The site addressed here on the iron-sulfur cluster repair protein YtfE (RIC family) poses a problem of mixed chemistry. Its helices and loops set leucines, valines and aromatic rings beside charged and polar groups, so a binder has to cover nonpolar surface without burying charges unpaired. The binder is a 113-residue nanobody, and both chains are numbered sequentially. Structures and binding changes alike are computed rather than measured, the latter reflecting how a model rates each variant's interface.

Target sequence: MTGRLAGHPATPFSESEHMNDESTAPVPRGQRVEALGDQLVKVHDMLRAELASLRRDLAAGRGASGDGVPFEQQLRKKCLSFCGFLHGHHTAEDERLLPGLAESHPGLAPVLERLTREHSVISRSLDRIQELVESGDPVRVRDDVERFAAEVEAHLDYEERQIVEALNSYGPVVI

Starting nanobody: EVQLVESGGGVVQPGGSLRLSCVASRITVSNSVMAWYRQTPGNQRDWLATIMYLGPTSYADSVKGRFTVSRDNAKNTVYLQMNSLRPEDTALYYCRDIFGNYWGQGTLVTVSS

Predicted starting complex, target first:
């Protein structure tokens, strides 16, 4: 998630091109824009990709692999992987990222409280989906996964809109 | 209290390689955001690389393609692999825990012929 934006933002589209070589790369500067907020988006895109893959398998009624593994086993493995990633992501947020933002950006308190509540809701939904997949009837799980996916996507979108800019201010801002 | 201890610095010729280590205590690197910086005398610390929980990494343009940050969760350690070293890479290198704002004491890298 890093631009090379070469020590100053790329020149704006402004007419201020005084022929001073927008072509030159200035001395390297920190990539403040790609700090924590941009990396959070990369984590979210990994989660989105995993969830999309699970949804495609459920919609098709079969796994993507033709290696002879039964669909139910492929589904269980993929669900376990996604659940682990999402749990790990929310654990890191609850234990480190959100408390850090609360200290540095007190005005975000209502946003952070909502994110924590949404993590709890998602966690319960995730437990239910794991139970359904482990009970061996993945067809019954499809509608629940679609509702869950909508919930997760809305959560990720809200989080990005609310905290990415604040997280990017953490970058190499202070020595 | 959190401690970060860097090691692996030394003297190397241009074009050479070094691997720096940052061993953490009292925090878990697997759910943290860890970063590497460097500092030359009289200058502020320059950000070099960041590794986020779940694995995303980011690099300053000056080191992209030459430096790689990684971690070993079992050893609670973050690494900076530095290849194709240049004289301008000579600096004191620091590890940082971003959210806790803890810094190590640094390890010196000298690149000279």
């Amino acid at each position: 998630m890093t631009g090379r934006l070469a020590g100053h933002p790329a020149t704006p589209f402004s007419e201020s091109e005084h022929m001073n070589d927008e072509s030159t790369a200035p001395v390297p500067r920190g990539q403040r824009v790609e700090a924590l907020g941009d990396q959070l988006v990369k984590v979210h895109d990994m989660l989105r990709a995993e969830l999309a893959s699970l949804r495609r398998d459920l919609a098709a009624g079969r796994g993507a692999s033709g290696d002879g593994v039964p669909f139910e086993q492929q589904l269980r493995k993929k669900c376990l992987s996604f659940c682990g990633f999402l749990h790990g992501h929310h654990t890191a947020e609850d234990e480190r990222l959100l408390p850090g933002l609360a200290e540095s950006h007190p005005g975000l308190a209502p946003v952070l409280e909502r994110l924590t509540r949404e993590h709890s809701v998602i966690s319960r939904s995730l437990d239910r989906i794991q139970e359904l997949v482990e009970s061996g009837d993945p067809v019954r799980v499809r509608d629940d996964v679609e509702r869950f996916a909508a919930e997760v996507e809305a959560h990720l979108d809200y989080e990005e809109r609310q905290i990415v800019e604040a997280l990017n201010s953490y970058g190499p801002v202070v020595i | 209290e959190v401690q970060l201890v860097e090691s692996g610095g030394g003297v190397v010729q241009p074009g050479g390689s070094l691997r720096l280590s940052c061993v953490a205590s009292r925090i878990t690197v697997s759910n943290s955001v860890m970063a590497w910086y460097r500092q030359t005398p009289g200058n502020q610390r320059d950000w070099l690389a960041t590794i986020m929980y779940l694995g995303p990494t980011s690099y300053a343009d000056s080191v992209k393609g030459r430096f790689t940050v990684s971690r070993d969760n079992a050893k609670n350690t973050v690494y900076l692999q530095m290849n194709s070293l240049r004289p301008e890479d000579t600096a004191l290198y620091y590890c940082r825990d971003i959210f806790g704002n803890y810094w190590g004491q640094g390890t010196l890298v000298t690149v000279s012929s």

Each candidate is made from, and compared with, the best design so far, called the template. Its mutations are carried forward only if it becomes the new template.

The first candidate, Y53F+L54F, scores far below the starting design. In the binder's CDR2, Tyr53 rests against target His89, Ala92 and Leu97, and Leu54 also meets His89. The candidate cannot be placed reliably on the target. Loss of the tyrosine hydroxyl, crowding by a ring at position 54, or both may be responsible.

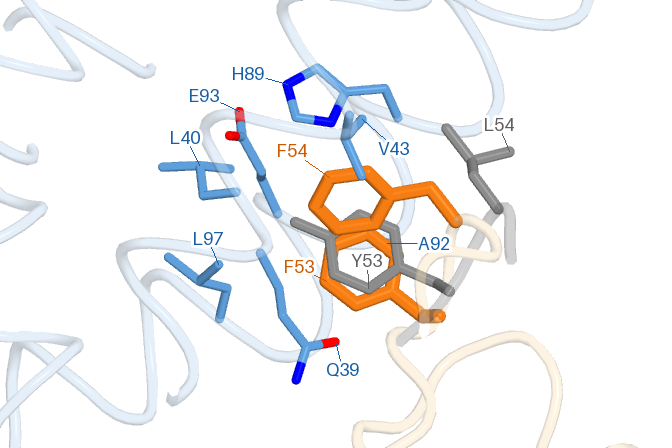
Y53F+L54F is overlaid on the template's pose, with old side chains gray, new ones orange, and target residues, including His89, Ala92 and Leu97, blue. Throughout, dashed lines are the polar contacts of just the one model drawn; a bond that most other predictions lack is treated as absent in the text.

With V33L+L54V, computed binding goes down. Binder Val33, in CDR1, only grazes target Leu36, while binder Leu54 lies against target His89. No dependable binding geometry emerges. The shorter valine may fail to reach the histidine, or the larger residue at position 33 may fit poorly.

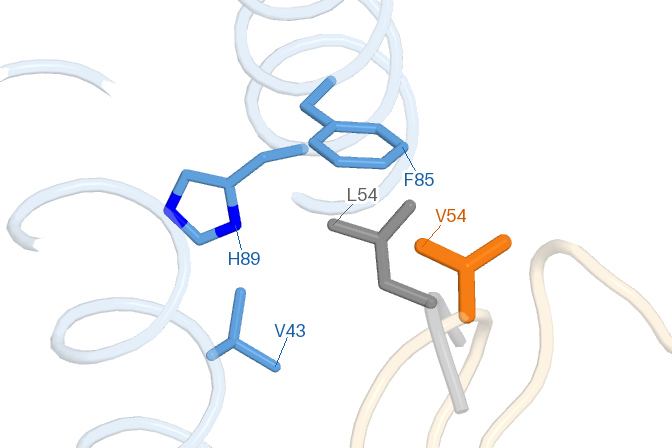
L54V is laid onto the template's pose beside target Val43, Phe85 and His89.

S32P+T57N is predicted to be strongly deleterious. Binder Ser32 hydrogen-bonds to target Arg96, whereas binder Thr57 has no persistent partner. The candidate's placement is uncertain, but proline is the likelier cause, since it removes both the hydroxyl and the backbone NH and constrains CDR1.

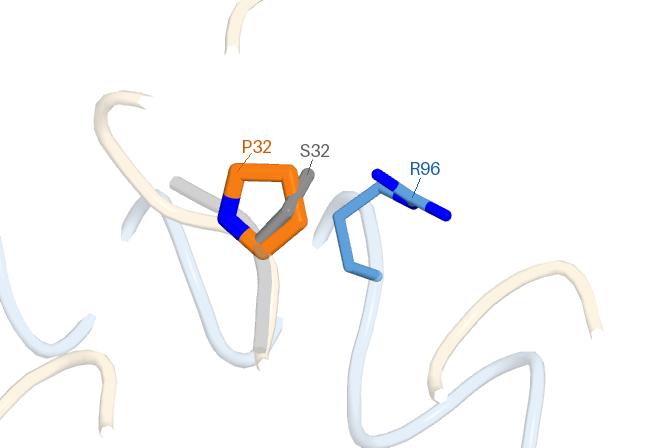
S32P is superimposed on the template's pose next to target Arg96.

The modelled interface deteriorates sharply with M52S+P56F. Binder Met52 covers target Gln39 and Leu40, and binder Pro56 meets target Val43 and Met46. The new contacts cannot be assigned with confidence. Serine plausibly gives up nonpolar packing, while phenylalanine adds bulk and releases the backbone restraint of proline.

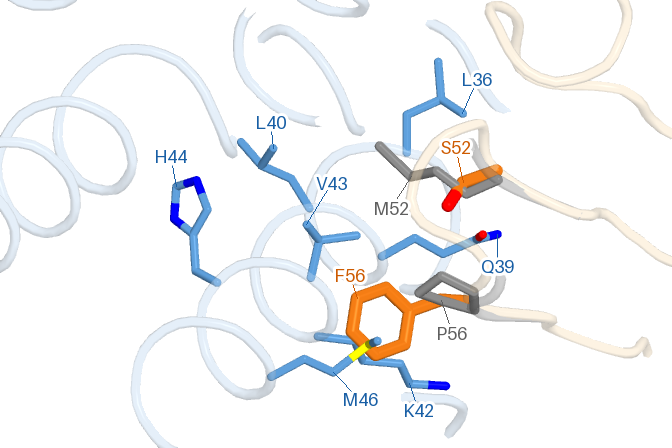
M52S+P56F is overlaid on the template's pose near target Gln39, Leu40, Val43 and Met46.

For Y53H+Y59N, predicted binding is much weaker. Of these binder tyrosines, only Tyr53 steadily engages the target, at His89, Ala92 and Leu97. The candidate finds no well-defined orientation. A smaller, more polar imidazole may cover that patch poorly, although an indirect effect of Y59N is possible.

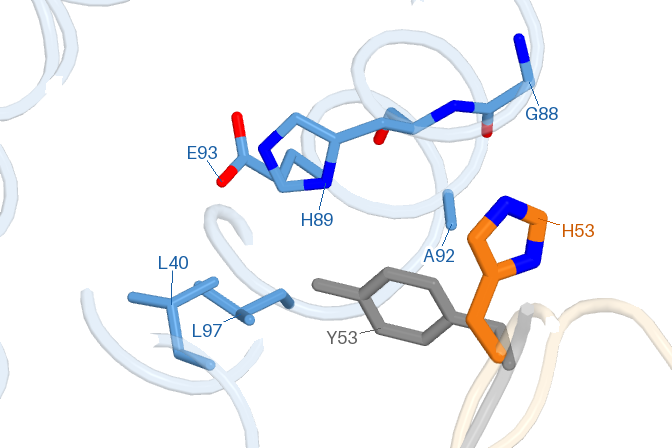
Y53H is laid onto the template's pose among target His89, Ala92, Glu93 and Leu97.

N31L+R96K is predicted to be neutral, and the template stays. Binder Asn31 touches target Ala92 and hydrogen-bonds to Glu95; in a shifted pose, leucine instead lies against target Thr91 and Ala92. Nonpolar contact may offset the lost bond. The binder's own Arg96, in CDR3, merely brushes target Val174, and lysine there makes no lasting contact.

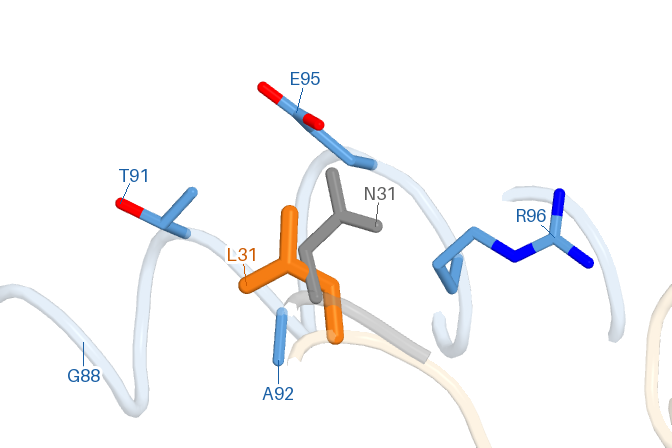
N31L is shown with target Thr91, Ala92 and Glu95.

With M52F+I98V, computed binding goes up greatly, and this candidate becomes the template. Where binder Met52 reaches target Gln39 and Leu40, Phe52 also engages Leu36, Val43 and Leu97, suggesting that the broad, rigid ring fills a hydrophobic hollow between helices. Binder position 98 trades target Leu36 for Tyr170, the pose shifts, and binder Pro56 leaves target Met46. The contacts point to the ring, but the two mutations are not tested separately.

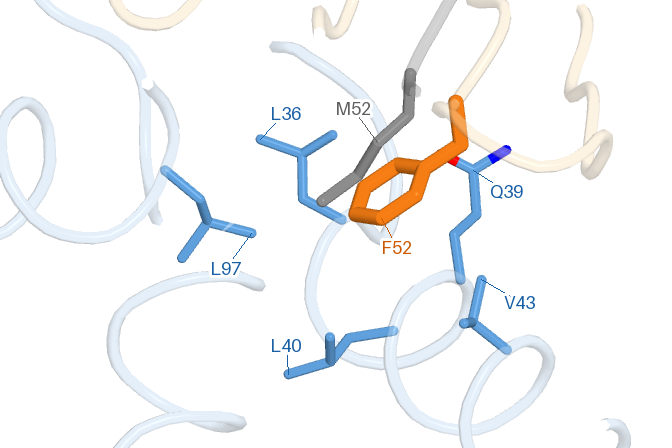
M52F is shown among target Leu36, Gln39, Leu40, Val43 and Leu97.

P56K+R96S scores far below this new template. Binder Pro56 now sits against target Gln39, Lys42 and Val43, and binder Arg96 against target Pro172. No trustworthy pose is obtained. The introduced lysine may be repelled by target Lys42 or loosen the CDR2 turn, and serine may be too short to reach Pro172.

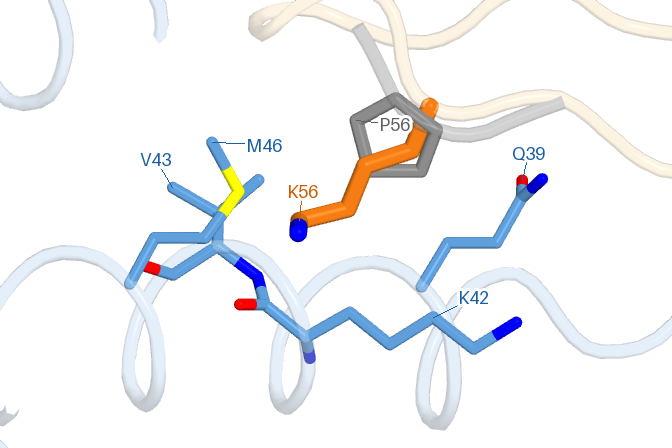
P56K is superimposed on the template's pose beside target Gln39, Lys42 and Val43.

N31I+S58N is predicted to be beneficial, and both mutations join the template. Binder Ile31 gives up asparagine's hydrogen bond to target Glu95 but contacts Thr91, Ala92, Glu95 and Arg96, probably using the aliphatic stems of the charged residues. At binder position 58, a hydrogen bond to target Gln39 is replaced by one to the backbone of Glu34. Either change could account for the gain.

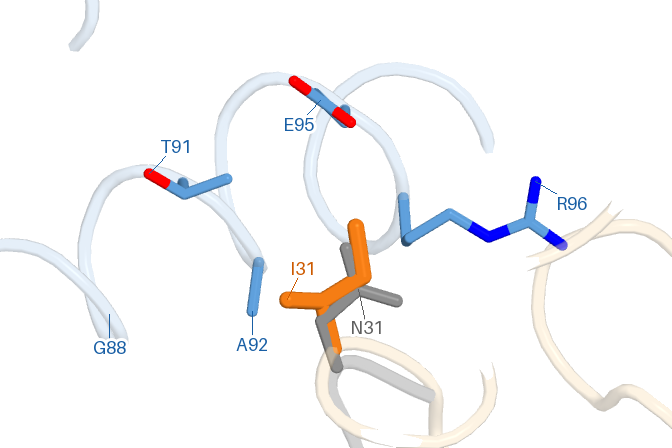
N31I is shown against target Thr91, Ala92, Glu95 and Arg96.

L54I+R96N leaves computed binding essentially unchanged and is not kept. Binder Ile54 retains leucine's contacts with target Phe85 and His89 but not Val43. Binder position 96 releases target Pro172, which binder Trp103 picks up. Binder Phe52 and Tyr53 also lose target Leu97, and binder Pro56 loses target Lys42. The contacts do not explain why these losses cost so little.

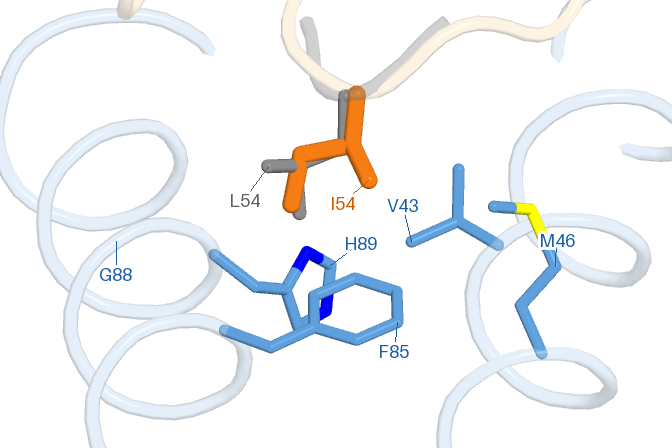
L54I is shown near target Val43, Phe85 and His89.

Predicted binding is far weaker for Y53F+P56N. In the template, binder Tyr53 adjoins target His89, Ala92 and Leu97, and binder Pro56 adjoins target Gln39, Lys42 and Val43; the candidate's arrangement is unresolved. This second decline involving Y53F hints that the hydroxyl matters, but replacing the proline could be enough.

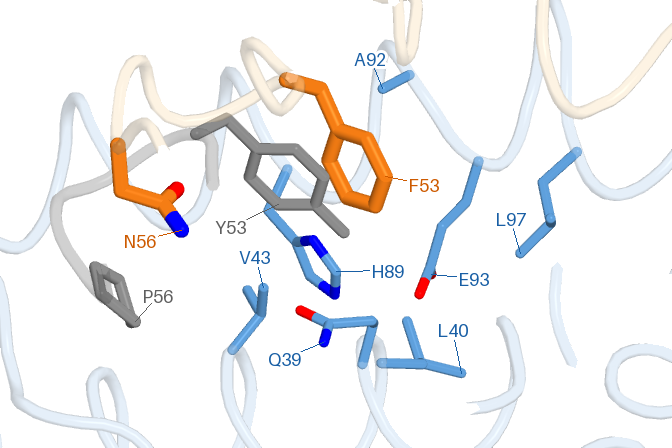
Y53F+P56N is shown with target Gln39, Val43, His89, Ala92 and Glu93.

T50V+V98K makes the modelled interface deteriorate severely. Binder Thr50 and Val98 both touch target Val33, and Val98 also meets target Tyr170. The candidate has no reliable placement. Valine is close to threonine in shape, so a lysine charge in nonpolar surroundings seems the larger insult, though the lost hydroxyl may count too.

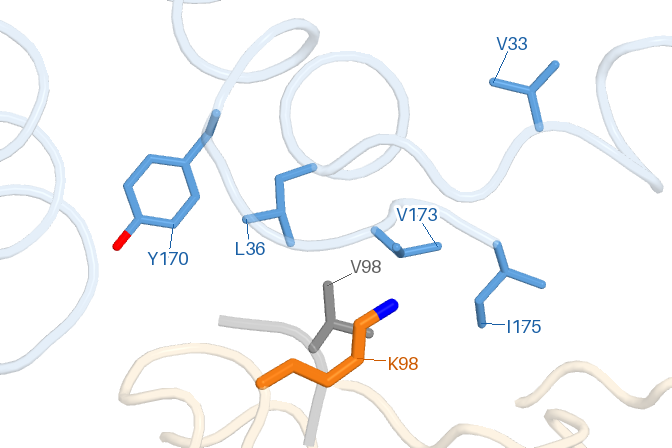
V98K is shown among target Val33, Leu36, Tyr170 and Val173.

Computed binding drops steeply with F52M+N58L. Restored to methionine, binder position 52 keeps only target Gln39 and Leu40. Binder Leu58 lies along target Glu34, Ala35 and Gln39, but its side chain cannot hydrogen-bond to the backbone. The pose moves, separating binder Thr50 from target Val33 and binder Pro56 from target Lys42. Both mutations plausibly contribute.

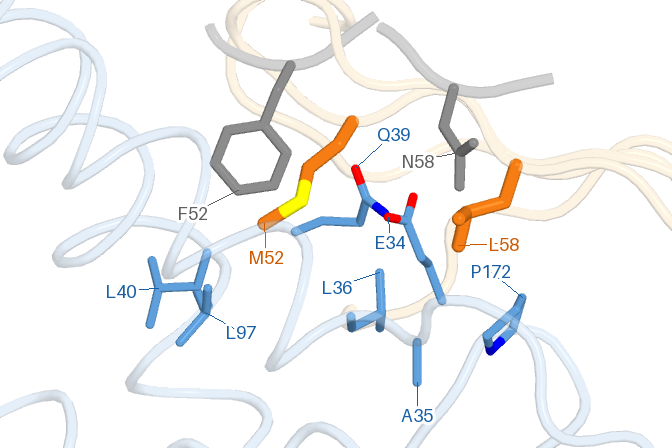
F52M+N58L is shown with target Glu34, Ala35, Leu36, Gln39 and Leu40.

S32D+L54T scores far below the template. The mutations affect binder Ser32, hydrogen-bonded to target Arg96, and binder Leu54, which covers target Val43, Phe85 and His89. No convincing complex is modelled. Aspartate might pair with the arginine, but binder Asp97 already does so, and threonine may be too short and polar for leucine's patch.

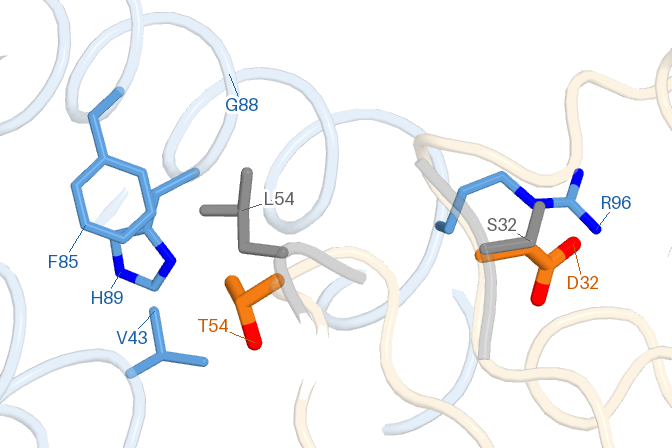
S32D+L54T is overlaid on the template's pose near target Val43, Phe85, His89 and Arg96.

F52L+R96K is predicted to be highly deleterious. Of the ring's target partners, binder Leu52 retains only Gln39. In the altered pose, binder Lys96 misses target Pro172, and binder Ser32 loses its bond to target Arg96. Because earlier neutral candidates also replace binder Arg96, loss of the phenylalanine is the more probable cause.

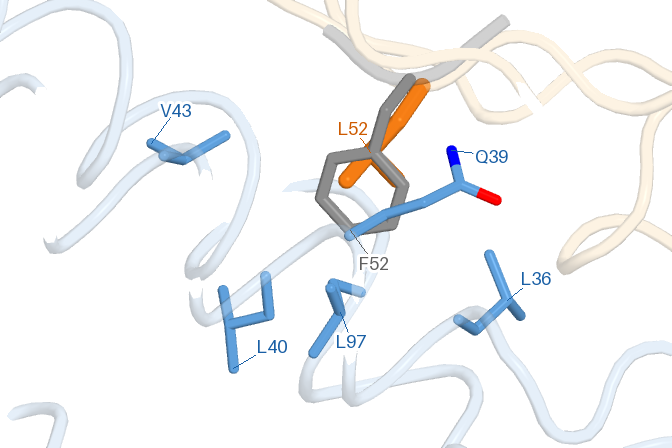
F52L is shown amid target Leu36, Gln39, Leu40, Val43 and Leu97.

With S32E+Y53Q, predicted binding is much weaker. The pose is too uncertain to show what replaces the bond from binder Ser32 to target Arg96, or the packing of binder Tyr53 against target His89, Ala92 and Leu97. Glutamate may be too long for the serine's place, and glutamine lacks an aromatic face.

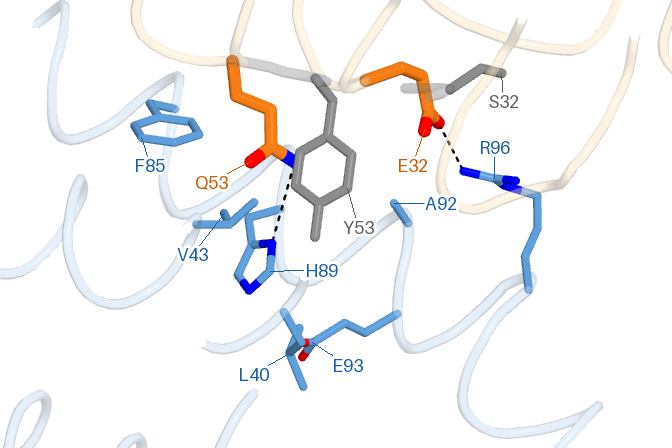
S32E+Y53Q is laid onto the template's pose beside target His89, Ala92, Glu93 and Arg96.

For Y53Q+F99E, computed binding goes down by a wide margin. Besides Tyr53, the binder loses Phe99, the CDR3 ring that nestles among target Leu36, Arg96, Leu97, Gly100, Leu167 and Tyr170. No credible pose remains. Burying a carboxylate in this largely hydrophobic pocket is probably costly, but its effect cannot be separated from that of Y53Q.

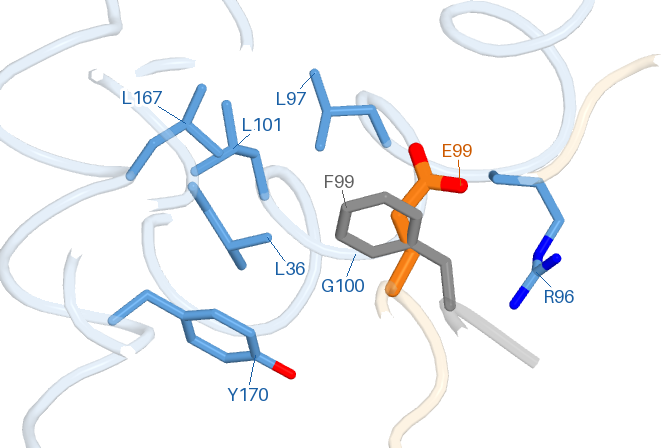
F99E is shown with target Leu36, Arg96, Leu97, Leu167 and Tyr170.

The best design overall carries N31I+M52F+S58N+I98V. It scores far above the starting nanobody, and its interface is predicted with confidence.

Final nanobody: EVQLVESGGGVVQPGGSLRLSCVASRITVSISVMAWYRQTPGNQRDWLATIFYLGPTNYADSVKGRFTVSRDNAKNTVYLQMNSLRPEDTALYYCRDVFGNYWGQGTLVTVSS

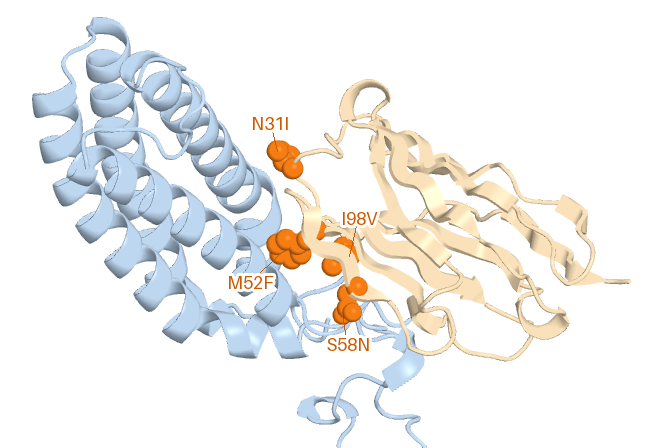
The final complex is shown with the target pale blue, the binder pale orange, and the side chains of N31I+M52F+S58N+I98V as orange spheres.

Against this target, the predictions favor an aromatic core: binder Phe52 and Phe99 both engage target Leu36 and Leu97, and binder Tyr53 extends the cover to target His89 and Ala92. Around it, they favor leucine or isoleucine at binder position 54, proline at 56, and aliphatic side chains such as Ile31 and Val98. The preferred polar contacts run from binder Ser32 and Asp97 to target Arg96, by hydrogen bond and salt bridge respectively, and from binder Asn58 to the backbone of target Glu34. Binder framework residues, notably Trp47 against the target loop from Gly30 to Glu34, widen the interface but, like Asp97, are never varied.

Binder position 96 appears comparatively tolerant. The predictions disfavor candidates that remove the ring at 52 or 99, replace Tyr53 or Pro56, put proline or an acid at 32, depart from leucine's size at 54, or bring charge to 98 or 99. Since every mutation is tested as part of a pair, these preferences for single positions remain inferences.